# Shaping a minibinder against a DUF3240 family protein

The starting design is a 77-residue helical minibinder. Its target is a DUF3240 family protein from Undibacterium, or possibly one domain of it.

Target sequence: MTSSISSASPSALLCLSVPVALDDEIADFLRSHSALISGFTSVSANGMGPNSIFGSVMEQVQGKSRRQLFMSEAPIAQIDSVLTLLNDNYRGADIHFWVTPVLKSGSLR

Starting design: SRAIEIARRILRKEEISEEDIKTLHRIVRRAREAAPGGAEEVHQLQEMLSGAESREELEAAIRAIEEFLRKYGLELN

This is the structural model for those sequences.
């Protein structure tokens, strides 16, 4: 056992805000790249930002921007790699990302 | 093809649902995988679909998807 296997430094949290219309496609994309992103957690969310009040007709009808948030911890270099691939395939799809440091992570045994 | 039939059925609906839009995105993904020589055209389809702000723009995106599938002879399920 080594606690350092999953915590290879520097580790970070990749967050993706994905339009709900693309939630299945992004989930499938991440699963197909498990060498870079070994797993993810996702949650349904509603976005409220400058574009969500008077954005597309679909958002106006719904009154909110519906999103799926994906979160995955990985080494920063792997996050950079998957972001390059996501951009190659989904640029212009209104997908937003941010990356935050992870001070400590692991699995309870 | 099955994907063309699905796109035409969606185009004829009076109200296009969120699930229909998800289906269209799935068709675009499978088209990208099936026709690597058309990668830029497929990206344009994805942008049209994602950026549609009216029924007319959505219909244009669906028609463009259908034309791409027909042009490349794609048989998608």
């Amino acid at each position: 056992m080594t606690s350092s296997i999953s915590s290879a430094s520097p580790s970070a949290l990749l967050c993706l805000s994905v339009p709900v219309a693309l939630d299945d496609e992004i989930a499938d994309f991440l699963r197909s790249h498990s060498a870079l992103i070994s797993g993810f957690t996702s949650v349904s969310a509603n976005g409220m930002g400058p574009n969500s009040i008077f954005g597309s007709v679909m958002e106006q009808v719904q009154g909110k921007s519906r999103r799926q948030l994906f979160m995955s911890e990985a080494p920063i270099a792997q996050i950079d790699s998957v972001l390059t691939l996501l951009n190659d395939n989904y640029r212009g799809a209104d997908i937003h990302f941010w990356v935050t440091p992870v001070l400590k992570s692991g699995s309870l045994r | 093809s099955r994907a063309i039939e699905i796109a035409r059925r969606i185009l004829r609906k009076e109200e296009i649902s969120e699930e229909d839009i998800k289906t269209l995105h799935r068709i675009v993904r499978r088209a990208r995988e099936a026709a690597p020589g058309g990668a830029e055209e497929v990206h344009q389809l994805q942008e049209m679909l994602s950026g549609a702000e009216s029924r007319e723009e959505l219909e244009a995106a669906i028609r463009a998807i259908e034309e791409f599938l027909r042009k490349y002879g794609l048989e998608l399920n």

Nothing here has been assayed: the structures and all effects on binding are a model's predictions.

The binder presents two helices to the target. On helix 2, Glu18, Lys22 and His25 cover the target's nonpolar Val20–Ala21–Leu22 loop. Binder Glu18 also forms a salt bridge with target Arg66, Lys22 with Asp23, and Arg29 with Glu25 and Asp28, while binder Arg32 hydrogen-bonds to the backbone of target Asn89. On helix 3, Glu40 and His43 engage target Arg91, and Gln46 and Ser50 rest against target Ala93.

Each variant is built on and compared with the baseline, the best design so far. Substitutions are always in the binder.

## 1. Arg32→Tyr

This variant is predicted to bind worse. Arg32 lies against target Asn89 and bonds to its backbone, a reach that a rigid aromatic ring may not reproduce. The variant cannot be placed reliably on the target, so its contacts are unknown. The starting design remains the baseline.

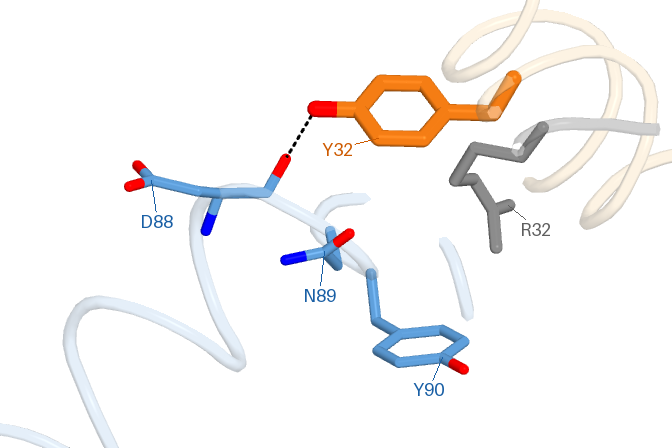
Arg32→Tyr beside target Asp88, Asn89 and Tyr90, with the old side chain gray, the new one orange and the target's residues blue. Throughout, dashed lines are the polar contacts of just the one model drawn; some don't hold up in repeat predictions, and the text doesn't count them.

## 2. Glu18→Leu/Arg29→Asn/Gln46→Phe/Ser50→Ala

The modelled interface improves, and this becomes the baseline. Leu18 gives up the salt bridge to target Arg66, but contacts Val20, Ala21 and Gln62 and bonds backbone to backbone with Val61. Asn29 replaces arginine's salt bridges with a hydrogen bond to target Glu25. Phe46 reaches target Tyr90 as well as Ala93, and Ala50 makes a backbone hydrogen bond with target Lys64.

The binder also shifts, bringing its His43 and Glu47 into hydrogen bonds with the target backbone at Arg91 and Gly92. Better burial of nonpolar surface plausibly outweighs the lost charge pairs, although no single substitution can take the credit.

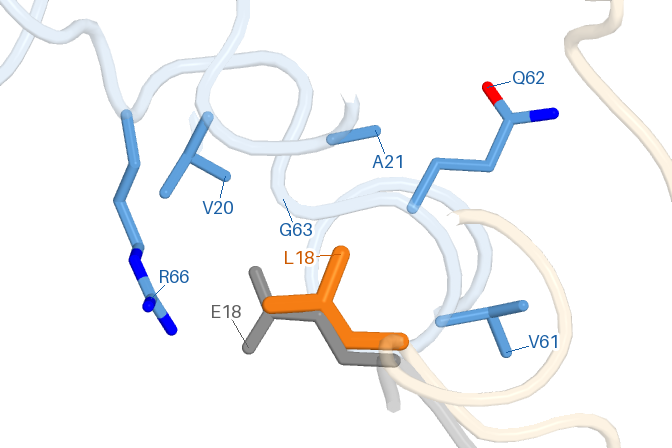
Glu18→Leu among target Val20, Ala21, Val61, Gln62 and Arg66.

## 3. Arg32→Leu

Predicted binding is greatly reduced, and the baseline stands. Leucine's side chain cannot replace arginine's hydrogen bond to target Asn89. This baseline may depend on that bond, but the variant has no dependable bound structure in which to check.

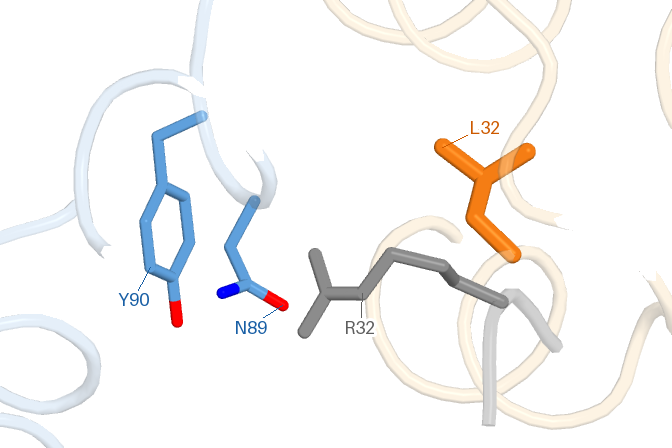
Arg32→Leu overlaid on the baseline pose, near target Asn89 and Tyr90.

## 4. Leu18→Arg/Arg32→Leu/His43→Arg/Glu57→Asp

This variant is expected to be a much weaker binder and is dropped. Its placement is uncertain, and it includes Arg32→Leu, already costly on this baseline. In addition, Arg18 brings charge to the target's Val20–Ala21 patch, and Arg43 could repel target Arg91, to which histidine hydrogen-bonds. Binder Glu57 has no consistent contact to lose.

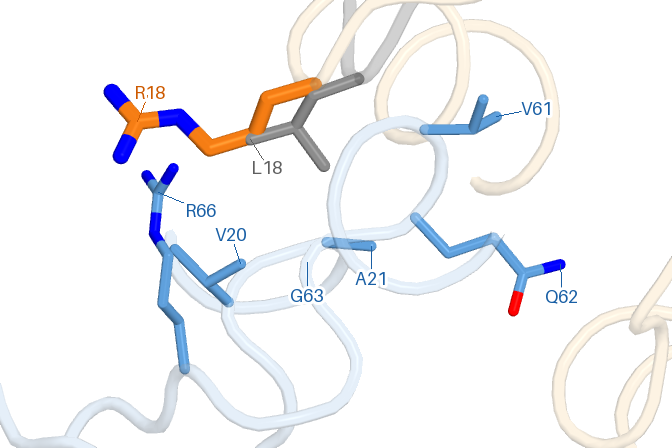
Leu18→Arg overlaid on the baseline pose, near target Val20, Ala21, Gln62 and Arg66.

## 5. Ala50→Lys

The variant is far inferior by the score, so alanine stays. Ala50 lies close enough to target Lys64 for a backbone hydrogen bond. A long, positive side chain may crowd this spot or repel that lysine, though the model settles on no clear arrangement.

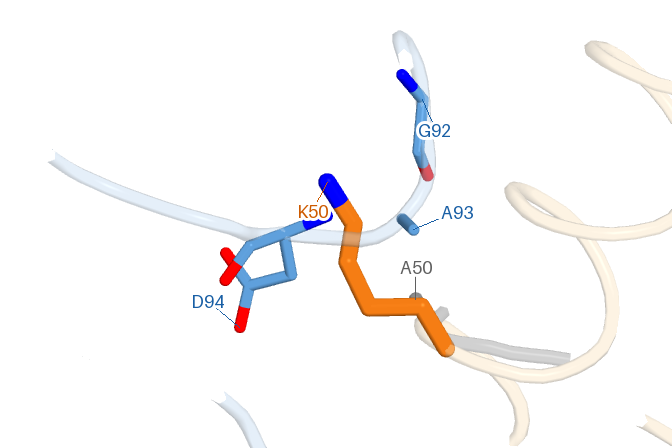
Ala50→Lys overlaid on the baseline pose, beside target Gly92, Ala93 and Asp94.

## 6. Arg26→Ala/Ala52→Asp

The modelled interface deteriorates sharply, and neither substitution is kept. Ala26 cannot maintain arginine's salt bridge to target Glu25, while Asp52 alters a loop position that makes a backbone hydrogen bond with target Lys64. Either could be responsible, as no trustworthy complex emerges.

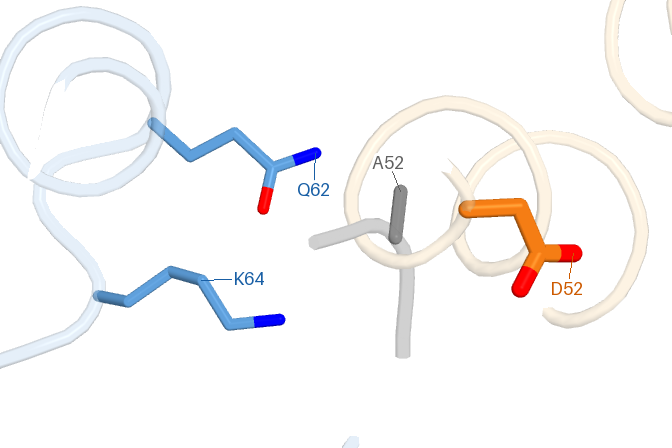
Ala52→Asp overlaid on the baseline pose, with target Gln62 and Lys64.

## 7. Lys22→Met/Ser54→Gln

This pair is predicted to bind much worse and is discarded. Binder Ser54 only grazes target Met58, whereas Lys22 lies against target Ala21 and pairs with Asp23. The lost charge is the likelier cause, but the new contacts are unresolved.

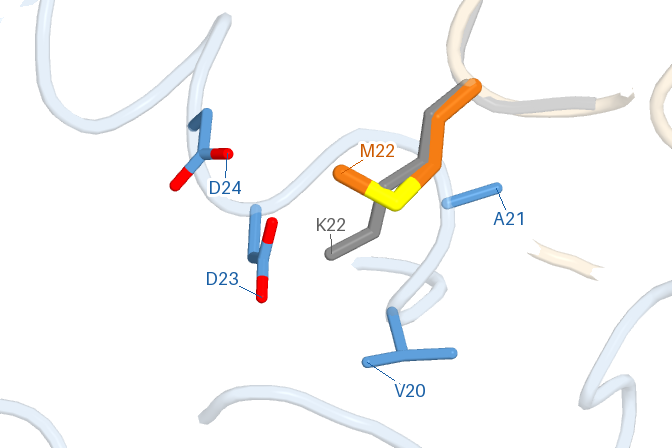
Lys22→Met overlaid on the baseline pose, near target Ala21, Asp23 and Asp24.

## 8. His25→Tyr/Asn29→His

Predicted binding is greatly improved, and both substitutions enter the baseline. Tyr25 covers target Ala21 and Leu22, where histidine reaches only Leu22. His29 gives up the bond to target Glu25 and instead lies against Asn89 and Tyr90, hydrogen-bonding to both. The two rings appear to fill the space between the target's loops, though their contributions cannot be separated.

Elsewhere, binder Arg32 moves its hydrogen bond from target Asn89 to the Asp88 backbone, Ala50 meets target Ala93, and His43 loses some contact with target Asn89 and Arg91.

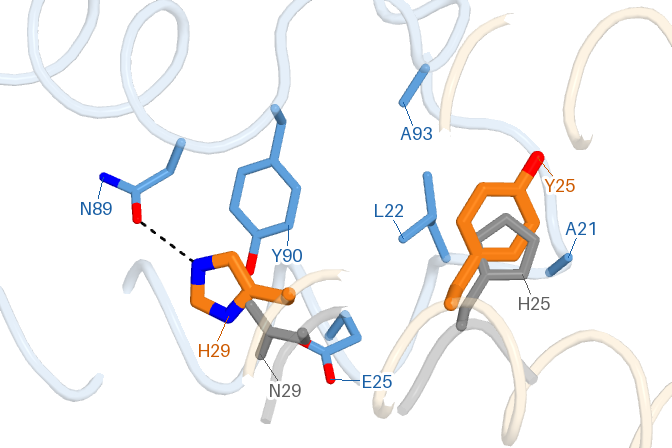
His25→Tyr/Asn29→His among target Ala21, Leu22, Glu25, Asn89 and Tyr90.

## 9. Ser17→Phe/Lys22→His/Arg32→Asn/Ala50→Lys

A much weaker binder is expected, so the baseline holds. Binder Lys22 now pairs with both Asp23 and Asp24 of the target, and a mostly neutral histidine is probably a poor replacement. Asn32 may fall short of target Asp88, Lys50 was harmful alone, and Phe17 adds bulk where serine just brushes target Val61. With the docking uncertain, these remain possibilities.

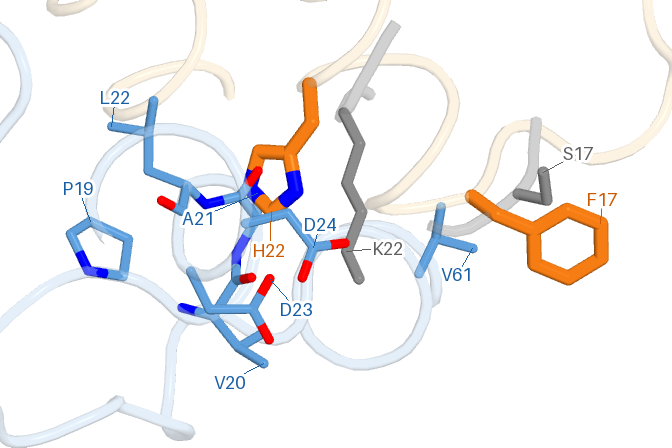
Ser17→Phe/Lys22→His overlaid on the baseline pose, near target Ala21, Asp23, Asp24 and Val61.

## 10. Lys22→Trp/Arg26→Tyr/Leu49→Tyr/Ala52→Thr

By the score this variant is far inferior, and it is set aside. Aromatic rings replace the positive side chains that pair with target Asp23, Asp24 and Glu25, which likely costs much of the attraction there. Tyr49 and Thr52 could also disturb the edge near target Gln62 and Lys64. No convincing binding mode is found.

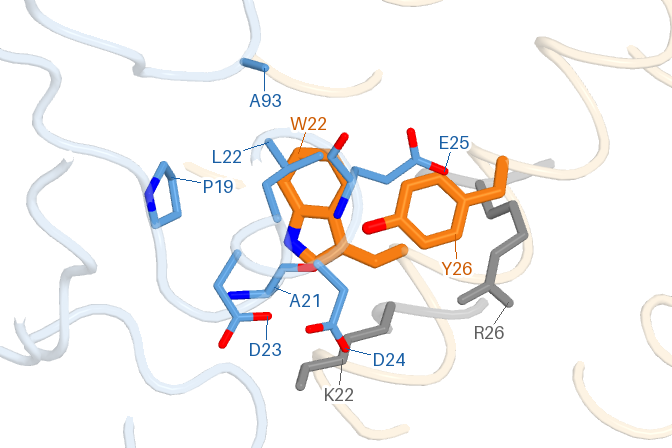
Lys22→Trp/Arg26→Tyr overlaid on the baseline pose, by target Ala21, Asp23, Asp24 and Glu25.

## 11. Lys22→Met

Predicted binding is severely reduced, and lysine is retained. Methionine is similarly long and flexible, but cannot form salt bridges with target Asp23 and Asp24. Although its own contacts cannot be established, this isolated substitution is the clearest suggestion that position 22 needs its charge.

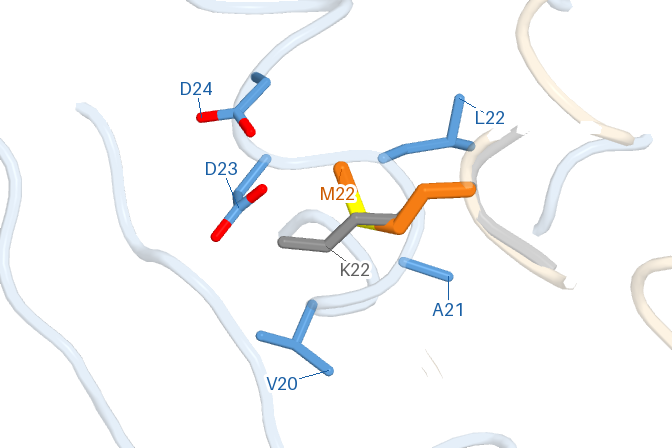
Lys22→Met overlaid on the baseline pose, alongside target Val20 through Asp24.

## 12. Ile21→Val

Predicted binding is essentially unchanged. The smaller valine preserves the contact with target Gln62 and also touches Ala21, so either branched, nonpolar side chain seems to serve. The baseline keeps isoleucine.

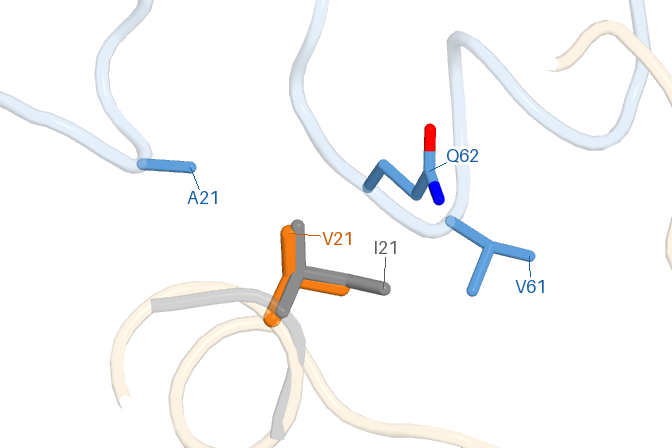
Ile21→Val with target Ala21, Val61 and Gln62.

## 13. Leu18→Val/Lys22→Tyr/His43→Asp/Leu49→His

This combination is predicted to bind far worse and is not carried forward. Removing the charge at binder position 22 may be explanation enough. Val18 also offers less surface to target Val20 and Ala21, and Asp43 cannot donate hydrogen bonds to the target backbone as histidine can. Leu49 has little contact to lose. How the variant would sit is unclear.

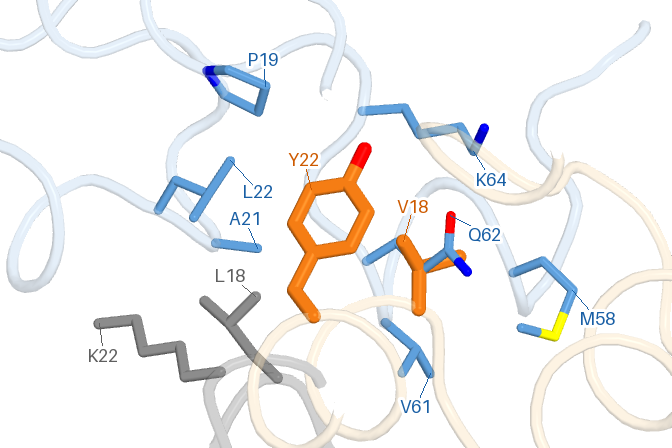
Leu18→Val/Lys22→Tyr overlaid on the baseline pose, near target Ala21, Leu22, Val61 and Gln62.

## 14. Leu18→Glu/Phe46→His

The modelled interface deteriorates greatly, leaving the baseline in place. Glu18 recovers the salt bridge to target Arg66 and still touches Val20, but loses Ala21 and Gln62. His46 meets the same target residues as phenylalanine (Tyr90, Gly92 and Ala93) with a more polar ring. Binder His29 also loses its hydrogen bond to target Asn89, and binder Leu58 parts from target Met58. Taken together, the pair suggests that nonpolar coverage is worth more than the restored salt bridge.

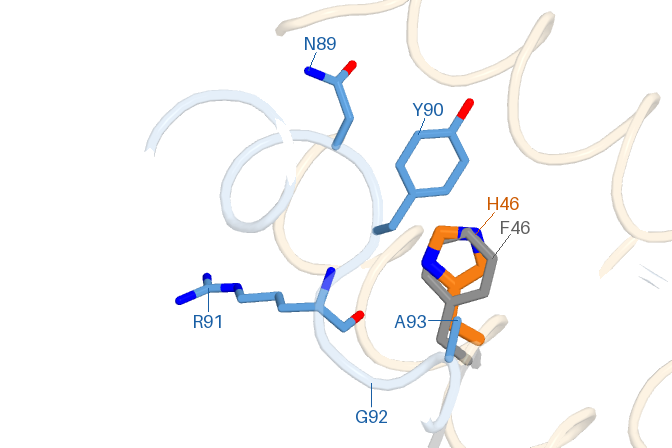
Phe46→His beside the target loop from Asn89 to Ala93.

## 15. Arg32→Leu

This variant is expected to be a stronger binder and becomes the baseline. Leu32 gives up the hydrogen bond to the target's Asp88 backbone but stays against Asn89. Binder His43 regains its contact with target Asn89 and a hydrogen bond to Arg91, while Ile21 gains target Ala21 and Leu18 loses target Gln62.

The same substitution was very damaging in variant 3. Only Tyr25 and His29 have been introduced since, so that pair changes what position 32 tolerates. One plausible reading is that His29 now supplies the hydrogen bond to target Asn89, making arginine dispensable.

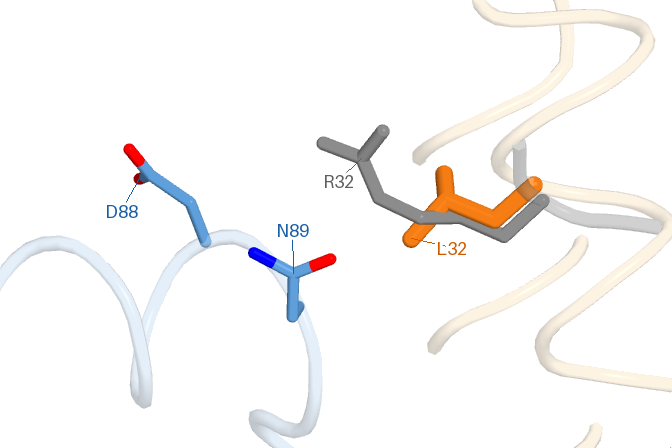
Arg32→Leu next to target Asp88 and Asn89.

## 16. Leu18→Arg/Tyr25→Phe/His43→Tyr/Phe46→Gln

The variant is predicted to bind much worse and is rejected. Arg18 and Gln46 put polar groups where the baseline covers target Val20, Ala21, Tyr90 and Ala93. Tyr43 may be too large for histidine's hydrogen bonds to target Asp88 and Arg91, and Phe25 removes a hydroxyl. The complex is too uncertain to distinguish among these effects.

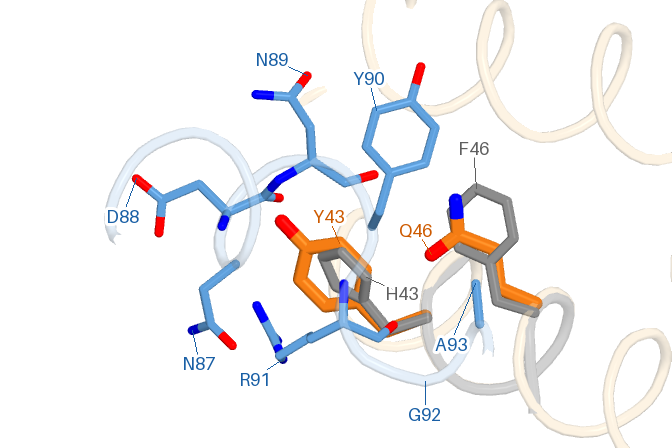
His43→Tyr/Phe46→Gln overlaid on the baseline pose, along target Asn87 through Ala93.

## 17. Glu33→Ile

By the score, this variant is about level with the baseline, which keeps glutamate. Glu33 makes no lasting contact and isoleucine only skims target Asn89, as would fit a position at the rim of the interface.

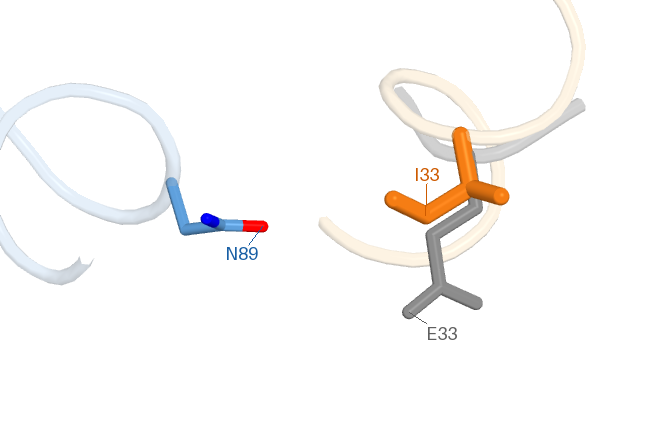
Glu33→Ile near target Asn89.

## The final design and what the target favors

The best design is variant 15, predicted to bind far better than the start, with a confidently modelled interface. It carries Glu18→Leu/His25→Tyr/Arg29→His/Arg32→Leu/Gln46→Phe/Ser50→Ala.

Final sequence: SRAIEIARRILRKEEISLEDIKTLYRIVHRALEAAPGGAEEVHQLFEMLAGAESREELEAAIRAIEEFLRKYGLELN

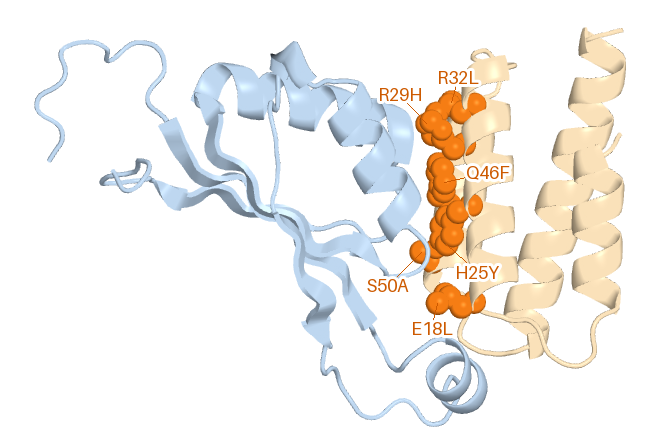
The final complex, with the target pale blue, the binder pale orange and side chains that differ from the start as orange spheres.

The predictions favor nonpolar coverage of two target loops. Binder Leu18, Ile21 and Tyr25 cover the target's Val20–Leu22 stretch, with valine also acceptable at position 21. Binder Phe46 and a small Ala50 cover the region around target Ala93, and binder Leu58 adds a contact with target Met58.

Around these patches, the predictions favor matched polar groups. Positive side chains at binder positions 22 and 26 face the target's acidic Asp23–Glu25 stretch, with the firmest evidence for Lys22. Binder His29 and His43 hydrogen-bond along target Asp88–Arg91, and binder Glu40 pairs with Arg91. Leucine is favored at position 32 only with Tyr25 and His29 in place.

The clearest things to avoid are removing the charge at position 22 and placing lysine at 50. Charged residues at 18, polar residues at 46 and replacements for His43 also appear unfavorable, although that evidence comes only from combined substitutions.